Reshaping a helical minibinder against KhpA

The target was the RNA-binding protein KhpA from Lentisphaerota, possibly just one domain of it: MQMFGKKDSSSAPAAAKSIDKKTPAGSADLENFVDYVVRALVDQPDAVRVEIEKLENSTLIKINCAKEDMGKVIGKNGKTIMAIRSLVSGAGGRLGQKFSVEVVE

The starting design was a 65-residue minibinder: PSESGKDLLKFVLYFIDFMENGKPPFSEEELREIFKESRKEVSDSDKFFFDILKDIFLKEMEKKQ

Predicted complex (target, then binder):
Amino acid sequence: MQMFGKKDSSSAPAAAKSIDKKTPAGSADLENFVDYVVRALVDQPDAVRVEIEKLENSTLIKINCAKEDMGKVIGKNGKTIMAIRSLVSGAGGRLGQKFSVEVVE
Amino acid sequence: PSESGKDLLKFVLYFIDFMENGKPPFSEEELREIFKESRKEVSDSDKFFFDILKDIFLKEMEKKQ
Repeated sequence: MQMFGKKDSSSAPAAAKSIDKKTPAGSADLENFVDYVVRALVDQPDAVRVEIEKLENSTLIKINCAKEDMGKVIGKNGKTIMAIRSLVSGAGGRLGQKFSVEVVE
Repeated sequence: PSESGKDLLKFVLYFIDFMENGKPPFSEEELREIFKESRKEVSDSDKFFFDILKDIFLKEMEKKQ
């Protein structure tokens, strides 16, 4: 069962409440939030992939999108990706976790 | 789709635009009021992100002074 991501199989609602113990948003909610934001920035939202990689002392959020959209995610002078990193860092501070963000090919 | 998700995204995009162009779209007082009003009808999960966005937005506005 995914932690979030809305199961739209309308005929079979699942009560998987016991696996989600976070009171504030967790890493899955942050992953979904970054995904939602990045899709809004690009011309090919269906090509956006956001994945989580757990590292030893941090969690890496990897953003991939169409090659033509990389500049839209990075932004002028890297300001857009810096804004995304600030949001992720703020969430990390609240969660007591370290997060990193990388745009990957 | 949640209505609160659309409002949150809108303010994220305002923040990105501010970071790129250096011009805050609201005064500090206006920003605090807008977040206060927008926050009233959102889930606890969305409130989490609203509060983070408000804090970083205000912080970056201070740096531009």

The site lay along the target's helices. One stretch supplied L30, F33, Y36, V37, A40 and L41, and another ran from K79 and T80 through A83, S86, L87, G90 and A91 to R94 and L95. It was mostly nonpolar, with positive charge at K79 and R94. The binder covered it with its first helix (L8, L9, V12, F15, I16, E20) and its third (F48, F49, I52, L53, D55, I56).

Every structure and outcome here came from computation, and none from an assay. A script chose the swaps, and each variant was built on and compared with the current lead, the best design up to that point.

The first variant combined L8->A and F48->R. In terms of predicted binding, it was a large step backward from the starting design. L8 had rested on the target's F33, and F48 on the target's A25, A91, R94 and L95. The variant could not be placed reliably on the target, so there were no new contacts to read. Alanine offers less nonpolar surface, and arginine would bring positive charge near the target's R94. Either could have been responsible.

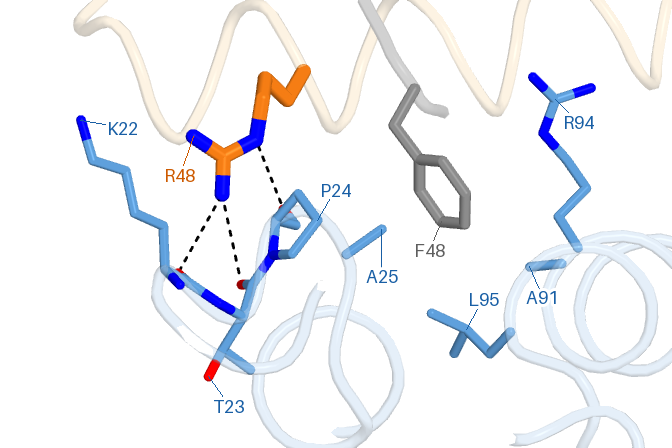
The binder's F48->R near the target's A25, A91, R94 and L95, with the old side chain in gray, the new one in orange and target residues in blue. These views use one predicted model apiece and draw its polar contacts as dashes; the discussion ignores those that don't recur across predictions.

With I52->V and L58->F swapped in, the design ended up a stronger predicted binder. V52 kept isoleucine's contacts with the target's G90, A91 and R94 and added L87. F15 also reached the target's L87, while V12 lost it and E20 stopped packing against the target's K79. Position 58 had no lasting target contact with either side chain. A smaller residue may have let the helix settle closer, though the two swaps were not separated. Both were carried forward.

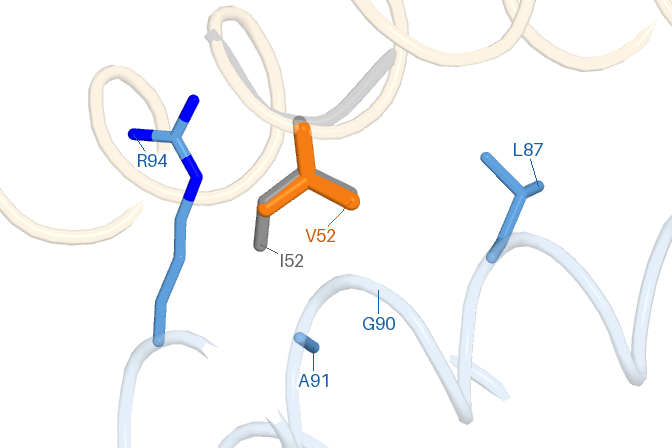
The binder's I52->V beside the target's L87, G90, A91 and R94.

The next variant carried L9->N and L53->S, and its computed affinity fell far below the current lead's. L9 had lain across the target's Y36, V37 and A40, but asparagine kept only Y36. L53 had pressed on the target's L87, whereas serine merely grazed L87 and F33. V52 lost L87 too. Both swaps put small polar groups against greasy surface, which probably gave up burial with little in return.

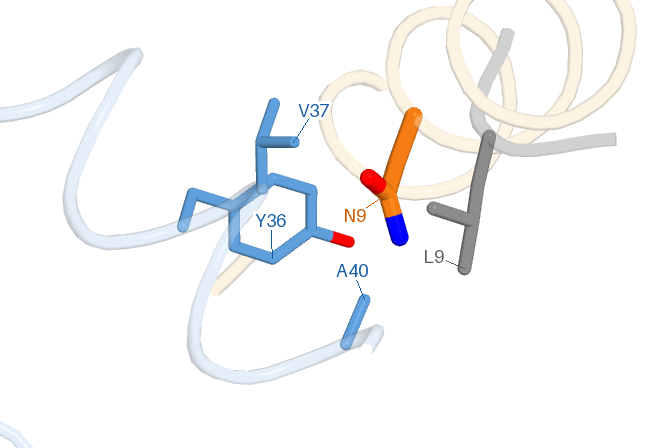
The binder's L9->N with the target's Y36, V37 and A40.

When I16->F and F49->H were assessed, the binder was predicted to underperform the current lead by a wide margin. I16 had sat against the target's L41 and T80, and F49 against its D29, L30 and F33. No trustworthy bound structure emerged. A rigid ring may have been too bulky at 16, or histidine too polar at 49, and the pair could not say which.

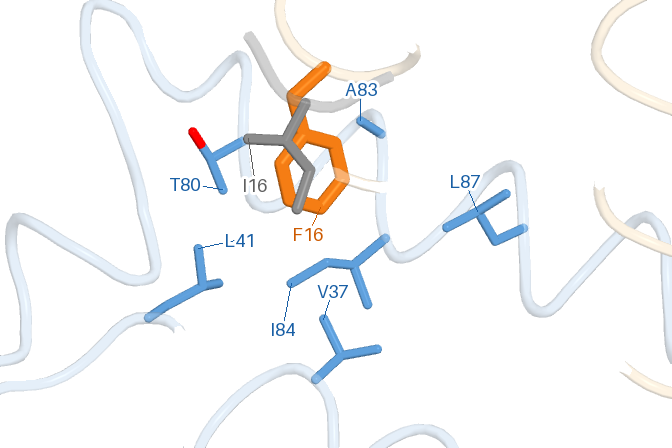
The binder's I16->F among target residues including V37, L41, T80 and A83.

Then came V12->K, D51->E and E60->I, in terms of modelled binding a big step backward. V12 had nestled against the target's F33 and V37, while D51 only brushed the target's R94 and E60 its S86. The variant's position on the target was uncertain. Burying a charged lysine in the nonpolar center was the likeliest problem, although the other swaps may have added to it.

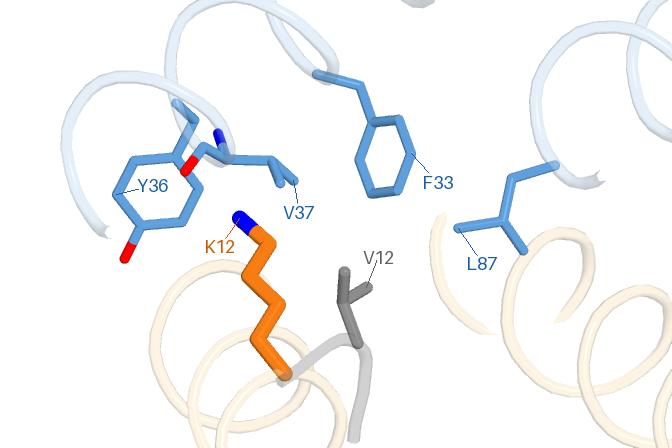
The binder's V12->K, laid onto the earlier design's pose, near the target's F33, Y36, V37 and L87.

Swapping in F15->S and F49->M left a much weaker predicted binder. F15 had covered the target's A83 and L87, and F49 its D29, L30 and F33. Again there was no dependable model of the complex. Serine strips away nearly all of a large nonpolar side chain, while methionine keeps much of that character. This made position 15 the more natural suspect, without proving it.

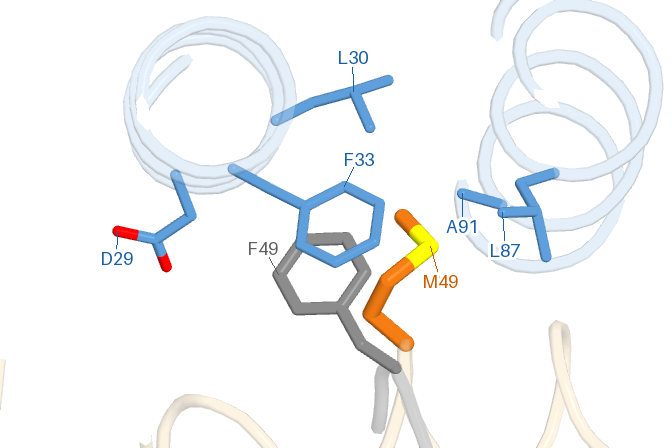
The binder's F49->M, laid onto the earlier design's pose, near the target's D29, L30, F33, L87 and A91.

The following variant had F15->L alone, and its expected affinity decreased. Leucine still touched the target's A83 but no longer its L87. Elsewhere, V12 picked up L87 and M19 met the target's K79 and M82, while I16 lost the target's L41. Those new contacts did not make up the difference, suggesting that position 15 needed the reach of an aromatic ring to span A83 and L87.

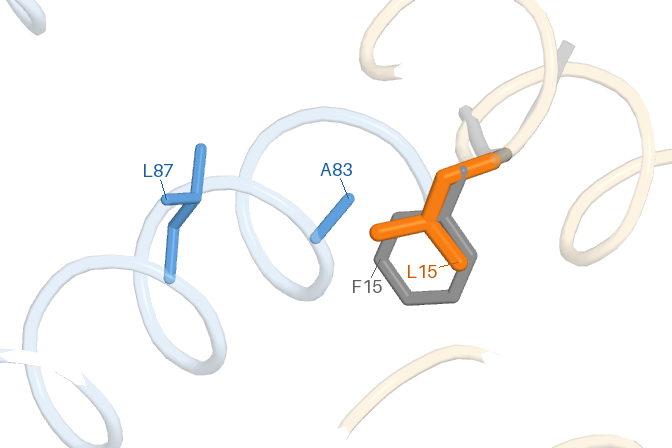
The binder's F15->L beside the target's A83 and L87.

Assessed together, L9->V and D51->E performed far below the current lead in the prediction. Valine, like asparagine before it, held the target's Y36 but let go of V37 and A40. E51 skimmed the target's R94 much as aspartate had. F15 lost the target's L87, and E20 regained its K79. The contacts hinted that being nonpolar was not enough at position 9 and that length mattered too, but D51->E could have shared the blame.

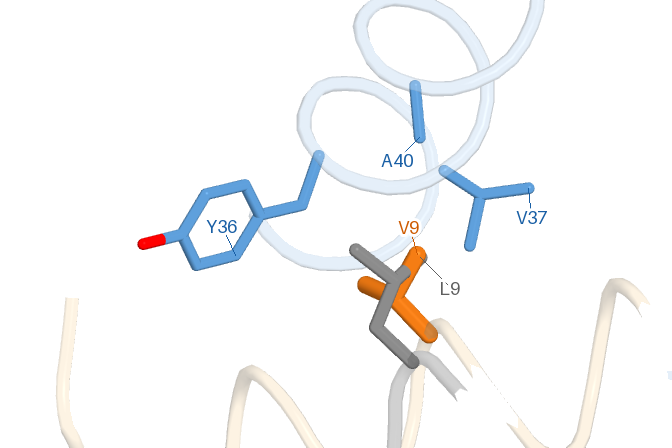
The binder's L9->V with the target's Y36, V37 and A40.

In terms of predicted binding, the single swap I56->V was an improvement over the current lead. Isoleucine had by then been making only glancing contact with the target's S86, whereas valine packed against both S86 and L87. E20 settled on the target's K79, and V52 gave up L87. A smaller side chain making fuller contact suggested a tight spot, where one carbon fewer allowed a closer fit. V56 was kept.

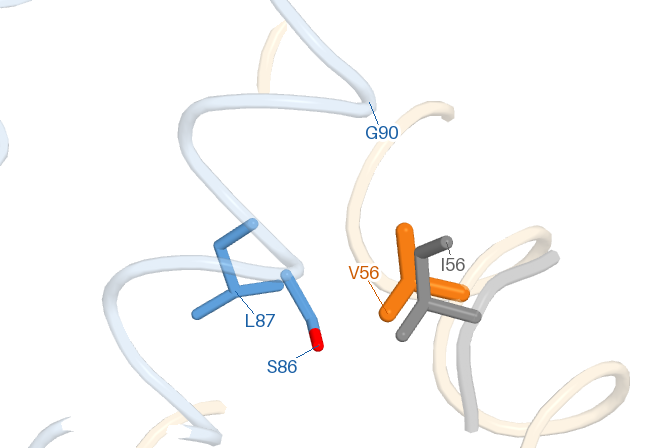
The binder's I56->V next to the target's S86, L87 and G90.

With L9->K and D51->N swapped in, the binder ended up weaker in the model. Lysine touched the target's Y36 and A40, just as leucine did in the current lead, and N51 stayed at the fringe of the target's R94. The contacts therefore did not explain the loss. Lysine's long stem can stand in for some of leucine's packing, but its charge near a nonpolar patch may have been costly, as may removing a negative charge near R94.

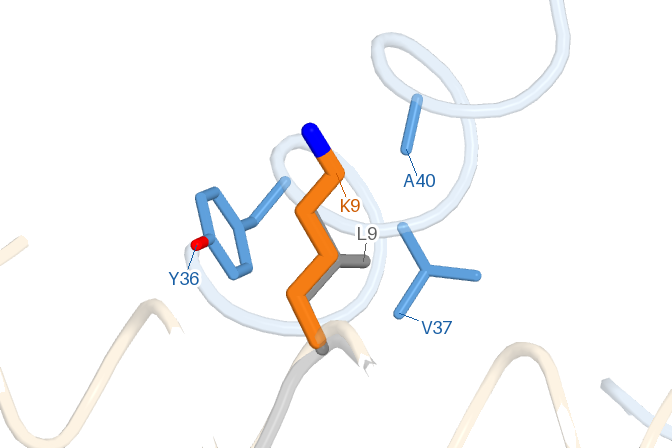
The binder's L9->K with the target's Y36, V37 and A40.

Another variant paired F15->Y with I16->V, and its computed affinity roughly matched the current lead's. Tyrosine preserved the ring's contacts with the target's A83 and L87 and added a hydrogen bond to its S86. Valine kept the target's T80 but lost L41. A gain at one position may have offset a loss at the other, or neither may have mattered much. The lead retained F15 and I16.

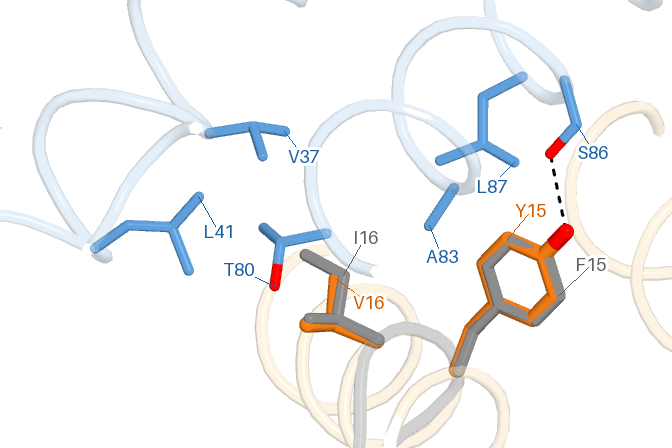
The binder's F15->Y and I16->V near the target's L41, T80, A83, S86 and L87.

Assessed by itself, D55->R was predicted to underperform the current lead. Aspartate had formed a salt bridge with the target's R94, and arginine replaced that attraction with two positive charges close together. The binder's D51 took up a salt bridge with R94 instead, but this apparently could not repay the reversal at 55.

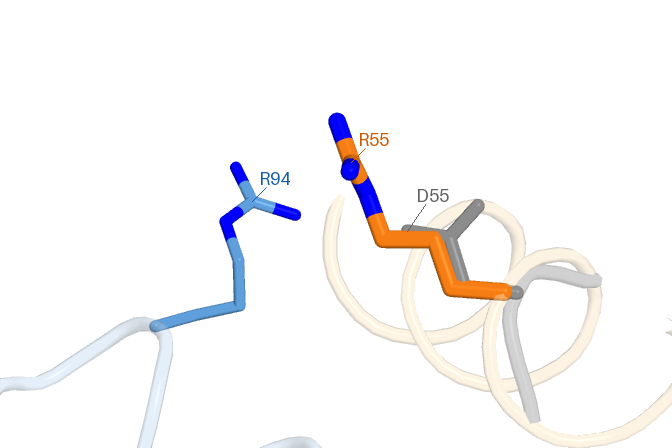
The binder's D55->R beside the target's R94.

For modelled binding, V56->F was a large step backward. Valine had fitted against the target's S86 and L87, while phenylalanine lay on S86 and G90 and left L87. V12 and V52 both gained L87, without rescuing the variant. With valine ahead of isoleucine and far ahead of phenylalanine, the simplest reading was that this part of the target's helix had little room for bulk.

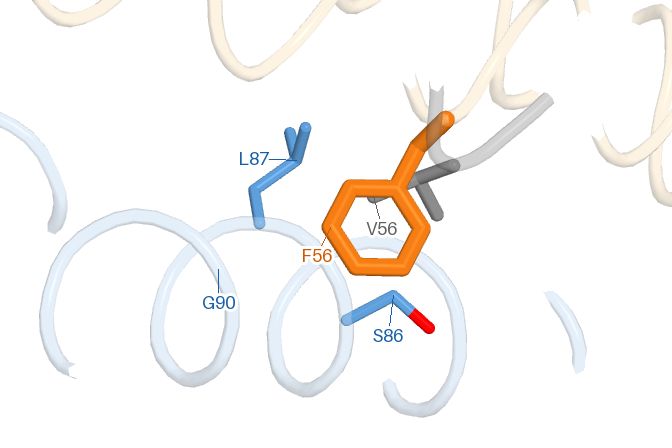
The binder's V56->F next to the target's S86, L87 and G90.

Swapping in F49->M and L53->V produced a stronger predicted binder. Methionine kept the target's L30 and F33 and traded its charged D29 for nonpolar A91. V53 stayed on the target's L87, V12 reached L87 as well, and F15 added the target's S86. A flexible chain beside a compact valine may have fitted the surface more snugly, though neither earned the credit alone. Methionine was evidently acceptable at 49, which pointed further toward F15->S as the trouble in the earlier pairing. Both swaps joined the lead.

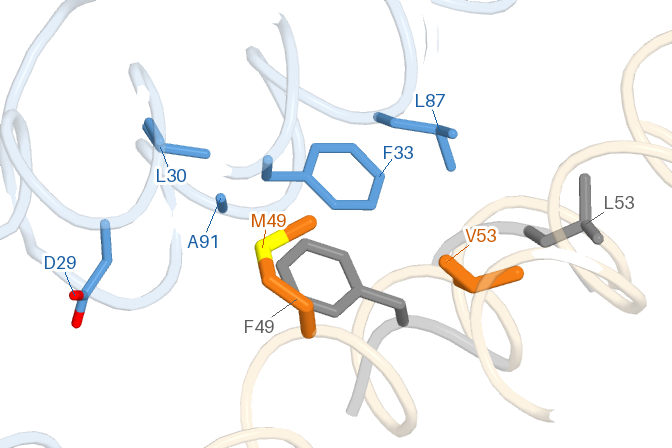
The binder's F49->M and L53->V near the target's D29, L30, F33, L87 and A91.

The next variant brought G5->A, D17->H and K54->R, and its expected affinity increased. Position 5 kept its backbone hydrogen bond to the target's Y36, and alanine's methyl group now packed on that residue too. Position 17 had no persistent target contact before or after. K54 had none either, but R54 came close to the target's R94, normally an unfavorable meeting of like charges. V52 gained packing on R94. Alanine, which also suits a helix better than glycine, offered the most plausible explanation, but it was not tested alone. All three were carried forward.

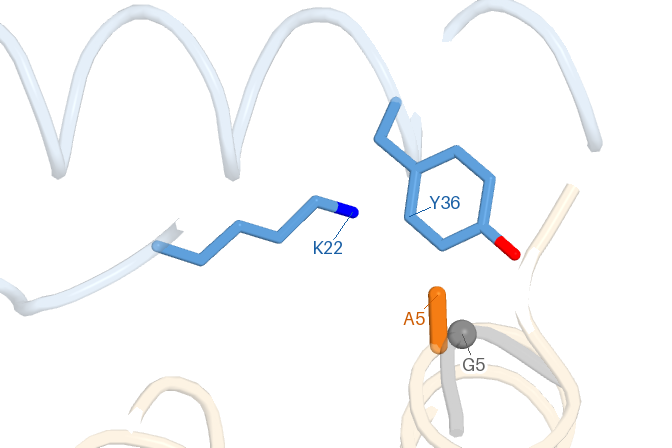
The binder's G5->A near the target's K22 and Y36.

When E20->R was assessed, the binder was predicted to perform about like the current lead. Glutamate had leaned on the target's K79 and hydrogen-bonded to its T80, whereas arginine made only faint contact with either. Losing those interactions and reversing the charge changed little, perhaps because water competes well for polar groups at the rim of an interface. E20 stayed.

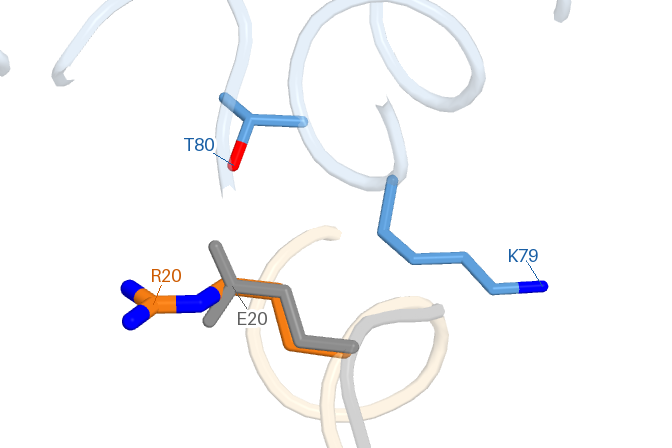
The binder's E20->R beside the target's K79 and T80.

In terms of predicted binding, D51->E on its own was a step backward from the current lead. Aspartate had hardly reached the target's R94, and the longer glutamate formed a salt bridge with it. That looked favorable, so the contacts did not account for the result. The swap may also have contributed to the losses in the two earlier variants that contained it. D51 was retained.

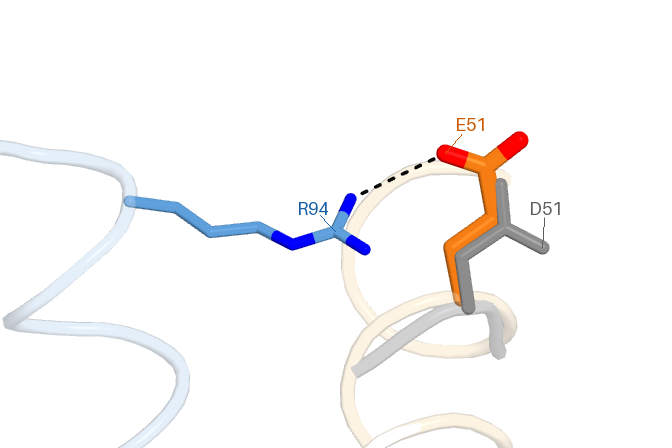
The binder's D51->E beside the target's R94.

The best design overall carried G5->A, D17->H, F49->M, I52->V, L53->V, K54->R, I56->V and L58->F. It was predicted to bind far better than the starting design, with a confidently modelled interface. Its sequence was: PSESAKDLLKFVLYFIHFMENGKPPFSEEELREIFKESRKEVSDSDKFMFDVVRDVFFKEMEKKQ

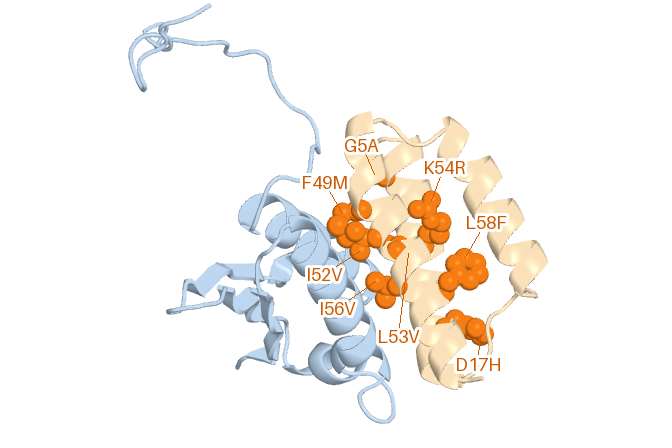
The whole final complex, with the target in pale blue, the binder in pale orange and the side chains that differ from the start as orange spheres.

Taken together, the predictions favored a well-fitted nonpolar face against this target. On the binder's first helix, that meant L8 and V12 against the target's F33, a full-length leucine at 9 across Y36, V37 and A40, and an aromatic ring at 15 over A83 and L87. An aliphatic residue at 16 met the target's T80, and alanine at 5 rested on its Y36. On the third helix, the favored design used F48 against the target's A91, R94 and L95, flexible M49 against L30, F33 and A91, and compact valines at 52, 53 and 56 along the stretch from S86 to R94. The evidence from single swaps was clearest for the ring at 15, the small side chain at 56 and aspartate at 55, facing the target's R94. Most other preferences rested on combined swaps.

The predictions disfavored bulk at 56, positive charge at 55, and variants that put polar or charged side chains into the nonpolar core or shortened the leucine at 9. Polar contacts at the edge were a poorer guide: the hydrogen bond from position 20 could be lost with little predicted effect, and a new salt bridge from position 51 came with weaker predicted binding.